# Shaping an antibody Fv against an HxlR-family regulator

The target is an HxlR-family transcriptional regulator from Pseudomonadota, possibly just one domain: MSIEPQQLPADCRRARDILARVGDKWTILLLMVLGDRRMRFTELHRAINGISERMLTVTLRNLEHDGILIRTVYLTIPPRVEYELSDRGRSFKLALAPIGRWVMENQTDIEEARERIRERSPEDSAVVDD

The starting antibody Fv is: VH: EVQLVESGGGLVQPGGSLRLSCAASEFTSDDVLMSWVRQAPGKGLEWVSVIFKKSNIYYADSVKGRFTISRDNSKNTLYLQMNSLRAEDTGVYYCARFDLTDKYYWGQGTLVTVSS VL: DIQMTQSPSSLSASVGDRVTITCQASQDISNGVNWYQQKPGKAPKLLIFDTKLLATGVPSRFSASGSGTDFTFTISSLQPEDIATYYCHQYRDGTITFGQGTRLEIK

Computed backbone of the complex, before any changes:
């Protein structure tokens, strides 16, 4: 009887949770928009086209919890609340930068491919019959 | 989507007391700034009091020592205890909530009339 | 003791006009200025915060700028629904001050 490891170690499960941040489309965009800047929620919401306020709130909370960004609250009226990347966040952005560049370089070609498929009937898809 | 509803206003004689309440439609946390703003008839706006968390509390000089702001997060309610009321305290009292995500909410106001 | 003085105290303008309201602080304010709109019988509405940032849902015809002691609020093309009283507001060192208000009417 052979036994194969079918399960990741516990550390890999924690890494999976962090890697899930990469799979969240808003995380990469947020890191790129922030860069080395300090920005308010309203500024981020306007800079990231298409994100809902709820999704921006969740994304910021998750990244703050992971130590990837820092939230600073200045107690004015209304409060001035600013977000910026931590040192860990800047490192994370650098690790993700090649992926972001690839997306920016390929997004037009990807959209063109999507348009070609939308203009096809379902039966124009590659079908293998006998 | 957050609604604020003020209550507790009314007619009171000088030297009297009132307690204003502001009920929020959604759960209130320590991560919001709450305040009372008042407006005398035909006059401009005046900030009365502000609370952020348990320890950041501010009062206008005109109400310091007479008014006490407090909040009960378990009841989603902001309070203003008003003692030693004066005629110049007459006005509409608005509750305001300022979230840390640049969202702002105001109630409809409750009228306080201080008159003999 | 910071006083906020608005000019003018009232004005009438036609639909489509450019409207400008100024607010002058008695001392330098580093925290910036907020602008509120209040229609009769209604609660105030925050239009602009942190000197120039539009609050959510506020039309782009509203704008503001300024620094130090001098702040300006502008409506680029007045609309009928803009009839209201407008207030500037500041916070510095625990002192919270509204301007006296500017009543805006349509001719």
């Amino acid at each position: 009887m052979s036994i194969e490891p079918q399960q990741l170690p516990a550390d890999c499960r924690r890494a999976r949770d962090i890697l899930a941040r990469v799979g969240d489309k808003w995380t990469i965009l947020l890191l790129m928009v922030l860069g080395d800047r300090r920005m308010r929620f309203t500024e981020l919401h306007r800079a990231i086209n298409g994100i809902s306020e709820r999704m921006l709130t969740v994304t910021l909370r998750n990244l703050e919890h992971d130590g990837i960004l820092i939230r600073t609250v200045y107690l004015t009226i209304p409060p001035r609340v600013e977000y910026e990347l931590s040192d860990r966040g800047r490192s994370f952005k650098l690790a993700l930068a090649p992926i972001g560049r690839w997306v920016m370089e390929n997004q037009t070609d990807i959209e063109e491919a999507r348009e070609r498929i939308r203009e096809r009937s379902p039966e124009d898809s590659a079908v293998v019959d006998d | 989507e957050v609604q604020l509803v003020e209550s507790g206003g009314g007619l009171v004689q000088p030297g009297g007391s009132l307690r204003l309440s502001c009920a929020a439609s959604e759960f209130t946390s320590d991560d919001v700034l709450m305040s009372w703003v008042r407006q005398a008839p035909g006059k401009g706006l005046e900030w009365v009091s502000v609370i952020f968390k348990k320890s950041n509390i501010y009062y206008a000089d005109s109400v310091k020592g007479r008014f006490t702001i407090s909040r009960d997060n378990s009841k989603n309610t902001l309070y203003l205890q008003m003692n030693s009321l004066r005629a110049e305290d007459t006005g509409v009292y608005y509750c305001a909530r300022f979230d840390l995500t640049d969202k702002y909410y105001w109630g409809q106001g409750t009228l306080v009339t201080v008159s003999s | 003791d910071i006083q906020m003085t608005q000019s003018p105290s009232s004005l009438s303008a036609s639909v489509g006009d450019r409207v400008t309201i100024t607010c002058q602080a008695s001392q330098d304010i580093s925290n910036g200025v907020n602008w509120y709109q209040q229609k009769p019988g209604k609660a105030p509405k925050l239009l602009i915060f942190d000197t120039k940032l539009l609050a959510t849902g506020v039309p782009s015809r509203f704008s503001a700028s300024g620094s130090g002691t001098d702040f300006t609020f502008t409506i680029s093309s007045l609309q009928p629904e803009d009839i209201a009283t407008y207030y500037c507001h500041q916070y510095r060192d625990g002192t919270i001050t509204f301007g006296q208000g500017t009543r805006l009417e349509i001719k």

The site combines a helical region of the target, including Phe41, Thr42 and Glu53, with neighboring Arg40 and a strand-loop-strand segment from Arg71 to Tyr83. Binder residues are marked HC (heavy chain) or LC (light chain) and numbered sequentially along each chain; unmarked residues are the target's. Nothing here was made or tested, and all structures and binding effects are predictions. Each variant is compared with the parent sequence, the best design so far.

## Variant 1

What follows from HC p.Asp102Arg with LC p.Asn34Met?

Result: A large predicted loss, with no reliable pose. HC Asp102, in CDR-H3, forms a salt bridge with Arg40 and hydrogen-bonds to Thr42, so arginine probably brings like charges together. Methionine also cannot reproduce LC Asn34's hydrogen bond to the Ile77 backbone.

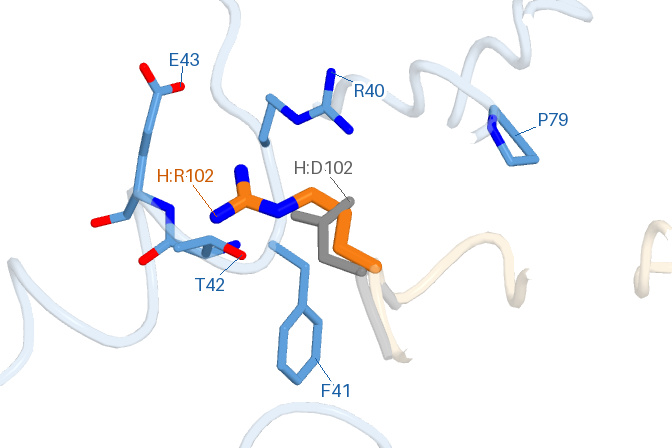
HC p.Asp102Arg overlaid on the parent pose near Arg40 and Thr42, with the old side chain gray, the new orange and target residues blue. These views use one predicted model apiece and draw its polar contacts as dashes; a bond that most other predictions lack is treated as absent in the text.

## Variant 2

How does HC p.Asp102Asn fare with LC p.Tyr91Ile?

Result: The calculation strongly disfavors the pair and finds no dependable pose. Asparagine keeps aspartate's size but lacks the charge for Arg40, while isoleucine removes a CDR-L3 ring resting on Thr76 and Ile77. Either could matter.

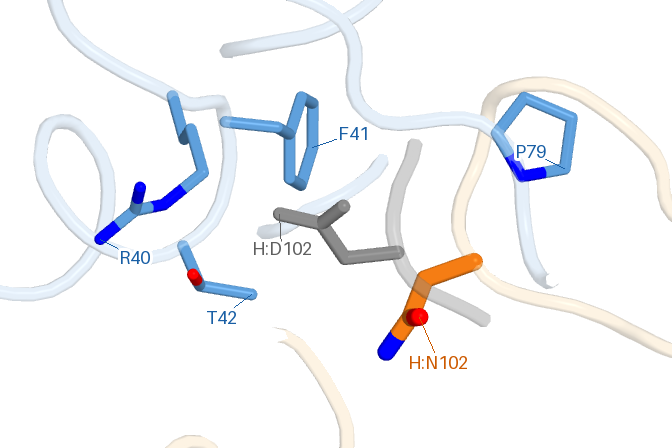
HC p.Asp102Asn near Arg40 and Thr42.

## Variant 3

What do HC p.Phe98Tyr and LC p.Phe49Leu do?

Result: Predicted binding is essentially unchanged, so the parent stays. HC residue 98 keeps Pro79 and trades Pro78 for Val81; LC framework residue 49 keeps Arg40 and trades Thr42 for Pro78. Packing seems merely redistributed.

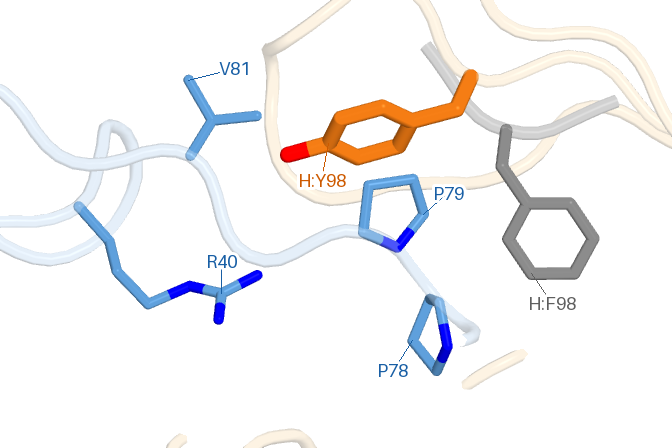
HC p.Phe98Tyr near Pro78, Pro79 and Val81.

## Variant 4

What if HC p.Asp102Asn accompanies LC p.Asn34Tyr?

Result: This is a far poorer predicted binder, and its placement is uncertain. The charge facing Arg40 is again gone, and a bulky ring may crowd the spot where LC Asn34 meets the Ile77 backbone.

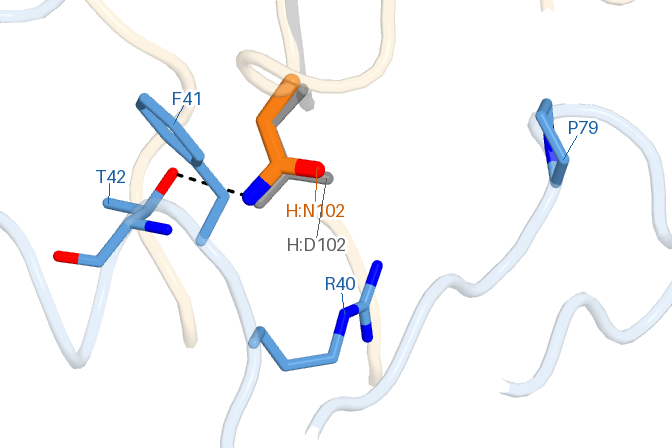
HC p.Asp102Asn beside Arg40, Phe41 and Thr42.

## Variant 5

How do HC p.Phe98Tyr and HC p.Asp102Phe combine?

Result: They are computed to be unfavorable, leaving no trustworthy pose. Variant 3 tolerates the tyrosine, so suspicion falls on HC Phe102, which offers neither a charge to Arg40 nor side-chain hydrogen bonds to Thr42.

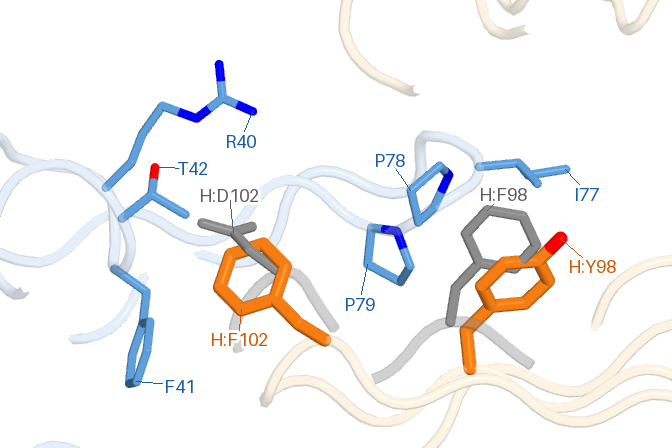
HC p.Asp102Phe and p.Phe98Tyr near Arg40, Thr42 and Pro79.

## Variant 6

What comes of HC p.Phe52Tyr, p.Leu100Ile and p.Lys103Leu with LC p.Phe49His?

Result: The set is predicted to destabilize the complex severely, and no clear pose emerges. Leucine cannot replace HC Lys103's salt bridge to Glu53. The other mutations alter side chains lying against Leu75, Val81 and Arg40, so the cause remains open.

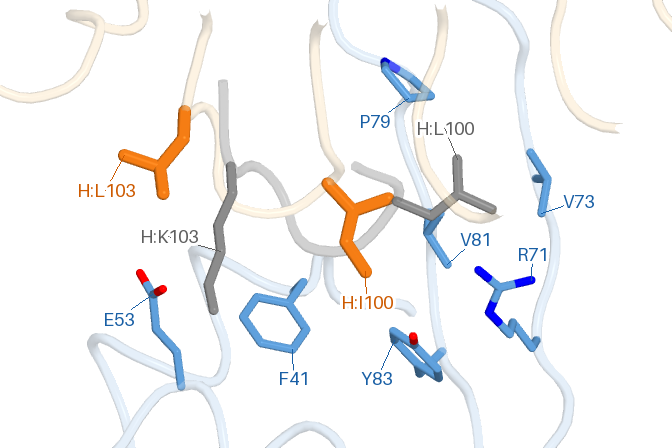
HC p.Leu100Ile and p.Lys103Leu near Glu53, Val73 and Val81.

## Variant 7

What is the effect of HC p.Thr101Ser with HC p.Lys103Phe?

Result: The predicted loss is large, with the pose unresolved. The Glu53 salt bridge is again sacrificed, suggesting that this charge matters, though serine also removes a methyl group from the residue touching Phe41.

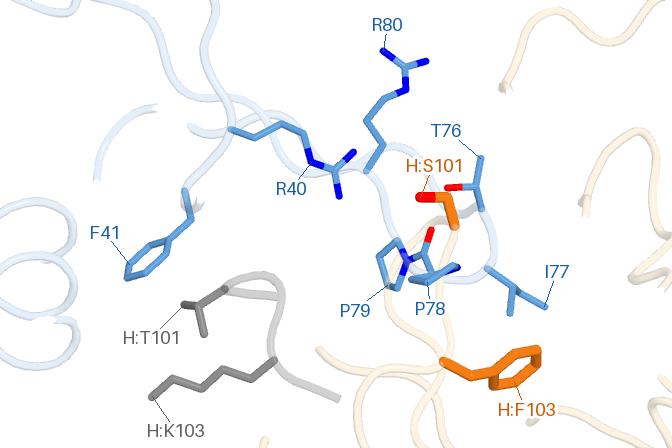
HC p.Thr101Ser and p.Lys103Phe overlaid on the parent pose, with Arg40, Phe41 and Pro79.

## Variant 8

How do HC p.Leu33Pro and p.Asp102Tyr fare with LC p.Phe49Asn and p.Leu54Asn?

Result: They are heavily disfavored by the calculation, without a credible pose. Arg40 loses an acidic partner and the ring of LC Phe49. Proline may also distort CDR-H1 where it touches Pro79.

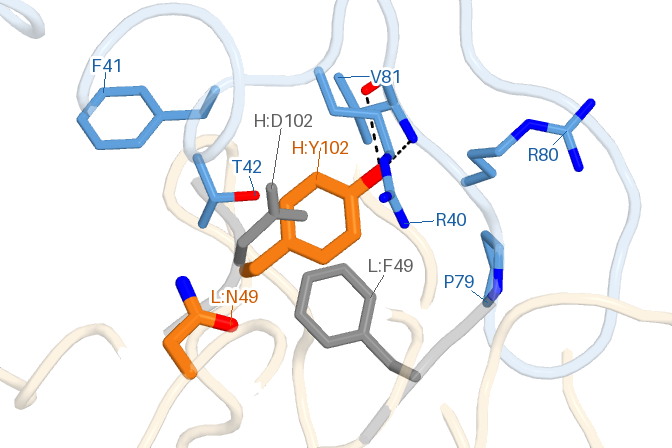
HC p.Asp102Tyr and LC p.Phe49Asn near Arg40 and Thr42.

## Variant 9

What happens with HC p.Phe98Ala and p.Leu100Asp plus LC p.Asn34Gln and p.Phe49Pro?

Result: The variant is a poorer predicted binder with no settled pose. It gives up rings against Pro78, Pro79 and Arg40, and a leucine against Val73 and Val81. Lost packing is a plausible cause.

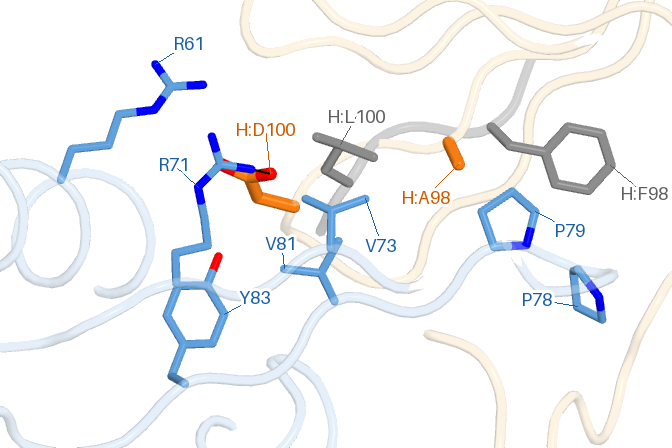
HC p.Leu100Asp and p.Phe98Ala near Val73, Pro79 and Val81.

## Variant 10

What about HC p.Asp31Ile and p.Phe98Trp with LC p.Ala55Arg and p.Thr56Ile?

Result: The calculation shows little difference, and the parent stays. HC Trp98 still covers both prolines, while LC Arg55 makes no lasting contact. New packing by LC Ile56 on Phe41, Thr42, His45 and Glu53 may offset losing HC Asp31's salt bridge to Arg71 and LC Asn34's hydrogen bond.

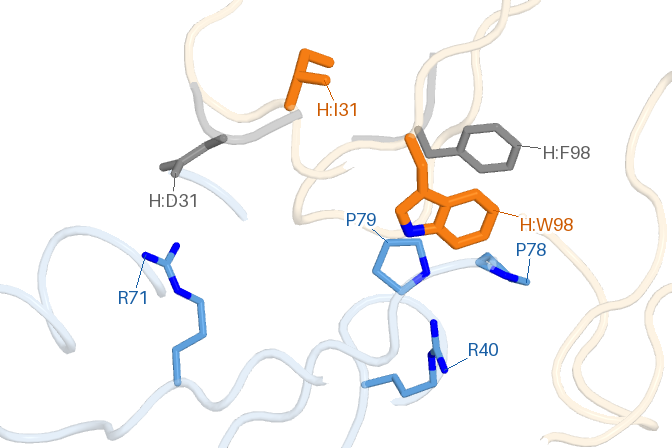
HC p.Phe98Trp and p.Asp31Ile near Arg71, Pro78 and Pro79.

## Variant 11

How does HC p.Phe98Tyr fare with HC p.Tyr104Glu?

Result: This is a predicted gain and becomes the parent sequence. HC Tyr98 adds Ile77 to its proline contacts, HC Phe52 reaches Val73, and LC Leu46 meets Pro78. HC residue 104 has no stable target contact before or after, so any contribution is probably indirect. Neither mutation can be credited alone.

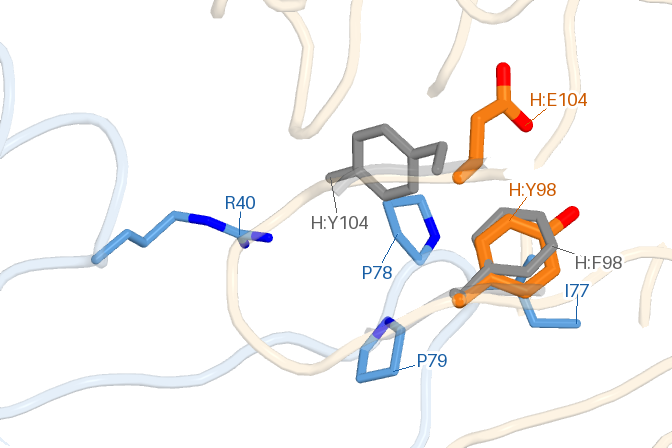
HC p.Phe98Tyr and p.Tyr104Glu with Ile77, Pro78 and Pro79.

## Variant 12

What do HC p.Phe52Trp and LC p.Ile96Thr bring?

Result: The pair is predicted to stabilize the complex, and both are carried forward. HC residue 52, in CDR-H2, still touches Val73 and Leu75, and LC residue 96 still touches Ile77, while LC Leu46 leaves Pro78. These contacts do not explain the gain, although the larger ring may cover its nonpolar partners better.

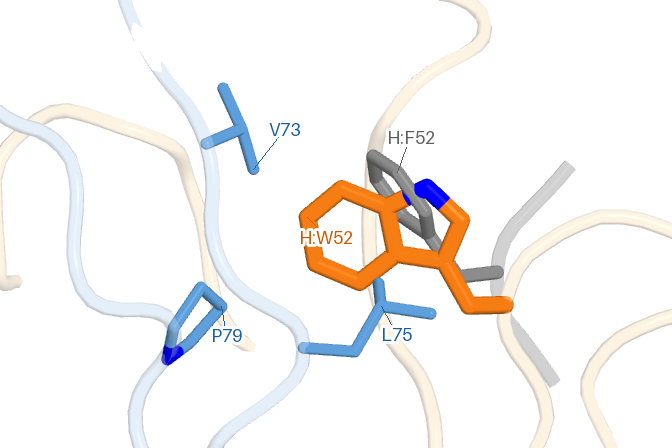
HC p.Phe52Trp near Val73 and Leu75.

## Variant 13

What follows from HC p.Val32Leu, p.Lys54Asn and p.Leu100Glu with LC p.Gly32Phe?

Result: The variant is a better predicted binder, and all four mutations enter the parent sequence. HC Leu32 reaches Pro79, and HC Glu100 exchanges packing on Val81 for a salt bridge with Arg71. LC Phe32 lies against Arg80, which also gains a hydrogen bond from LC Asn31. HC Asn54 makes no steady contact. Engaging both arginines plausibly outweighs some lost packing on Leu75 and Ile77.

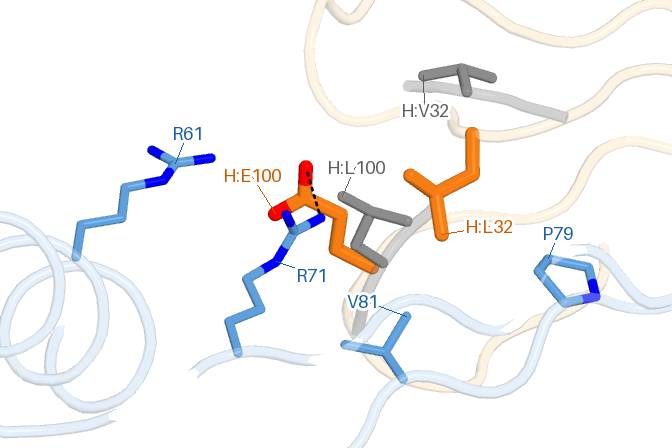
HC p.Leu100Glu and p.Val32Leu near Arg71 and Pro79.

## Variant 14

How do HC p.Ser29Glu and LC p.Asn31Asp compare with the parent?

Result: They are computed to be about neutral and are not kept. HC residue 29 stays out of regular contact, while LC residue 31 turns its Arg80 hydrogen bond into a salt bridge. The added charge may be redundant, since LC Asp50 already pairs with Arg80.

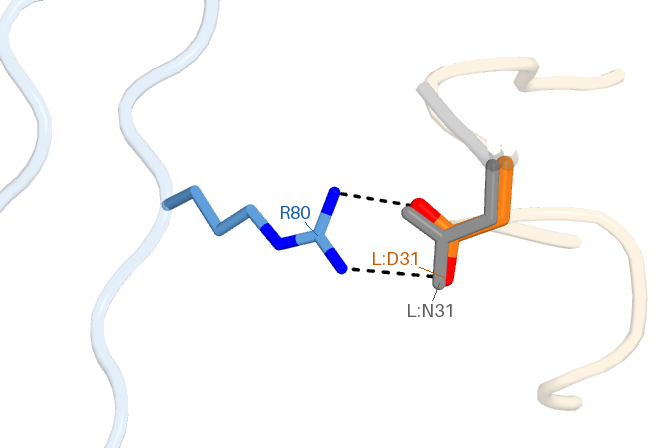
LC p.Asn31Asp beside Arg80.

## Variant 15

What is the effect of LC p.Leu54Asn with LC p.Tyr91Val?

Result: The calculation disfavors them. LC residue 54 keeps its Arg46 hydrogen bond, which uses the binder's backbone. LC Val91 still touches Thr76 and Ile77 but loses tyrosine's Pro78 contact and Arg80 hydrogen bond. That is the likelier cost, despite new contacts elsewhere.

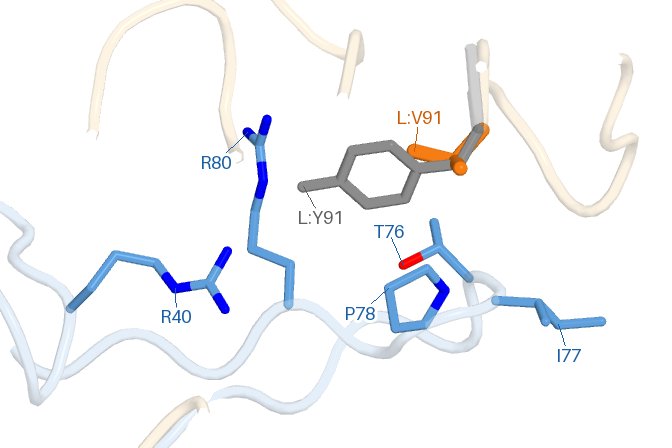
LC p.Tyr91Val near Ile77, Pro78 and Arg80.

## Variant 16

What if HC p.Leu33Met accompanies LC p.Asn31Asp?

Result: Predicted binding stays about level, and the parent remains. HC Met33 adds Ile77 to its Pro79 contact. LC Asp31 again pairs with Arg80, but LC Tyr91 now packs against that arginine instead of hydrogen-bonding to it, so the changes may cancel.

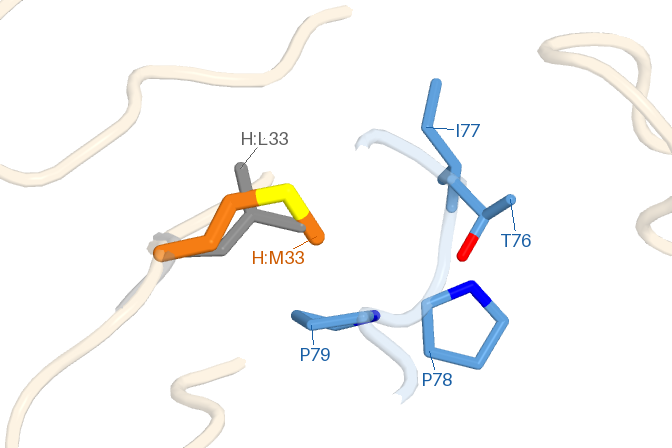
HC p.Leu33Met near Ile77 and Pro79.

## Variant 17

How do HC p.Leu32Val, p.Leu33Ile and p.Val50Asp fare with LC p.Asp50Tyr?

Result: They are computed to be highly unfavorable, with no convincing pose. LC Tyr50 forfeits salt bridges to Arg40 and Arg80, HC Asp50 puts a charge against nonpolar Ile77, and two side chains on Pro79 change shape. Any of these could contribute.

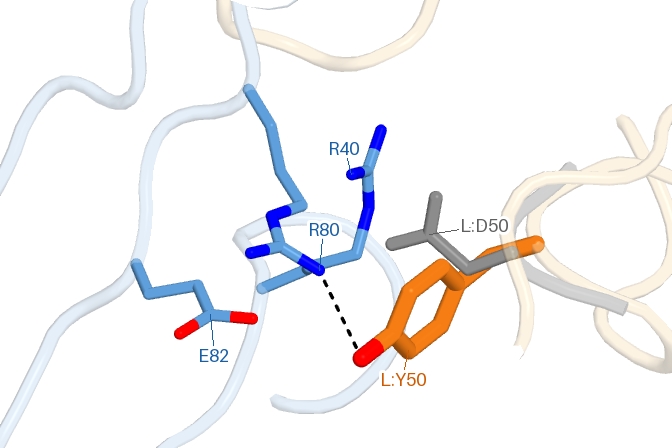
LC p.Asp50Tyr near Arg40 and Arg80.

## What this target wants

The best design is variant 13, which also carries the mutations of variants 11 and 12. It is a far better predicted binder than the start, with a confidently modelled interface: VH: EVQLVESGGGLVQPGGSLRLSCAASEFTSDDLLMSWVRQAPGKGLEWVSVIWKNSNIYYADSVKGRFTISRDNSKNTLYLQMNSLRAEDTGVYYCARYDETDKEYWGQGTLVTVSS VL: DIQMTQSPSSLSASVGDRVTITCQASQDISNFVNWYQQKPGKAPKLLIFDTKLLATGVPSRFSASGSGTDFTFTISSLQPEDIATYYCHQYRDGTTTFGQGTRLEIK

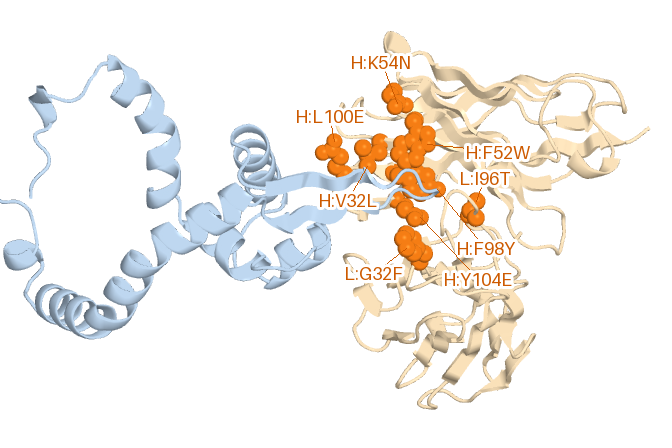
The final complex, with the target pale blue, the binder pale orange and side chains that differ from the start as orange spheres.

The predictions favor complementary charges: HC Asp102 at Arg40 and Thr42, LC Asp50 between Arg40 and Arg80, HC Glu100 at Arg71, and HC Lys103 at Glu53. Around the loop from Leu75 to Pro79, they favor aromatic rings at HC 52, HC 98 and LC 91, backed by nonpolar HC Leu32, Leu33 and Val50. LC Phe32 supplies another ring against Arg80, and the small polar LC Thr96 hydrogen-bonds to the Ile77 backbone.

The calculations argue against replacing HC Asp102, HC Lys103 or LC Asp50, shrinking LC Tyr91, or placing a charge against Ile77. An extra acid at LC 31 brings no evident predicted benefit. Because every variant combines mutations, these preferences for single positions remain inferences.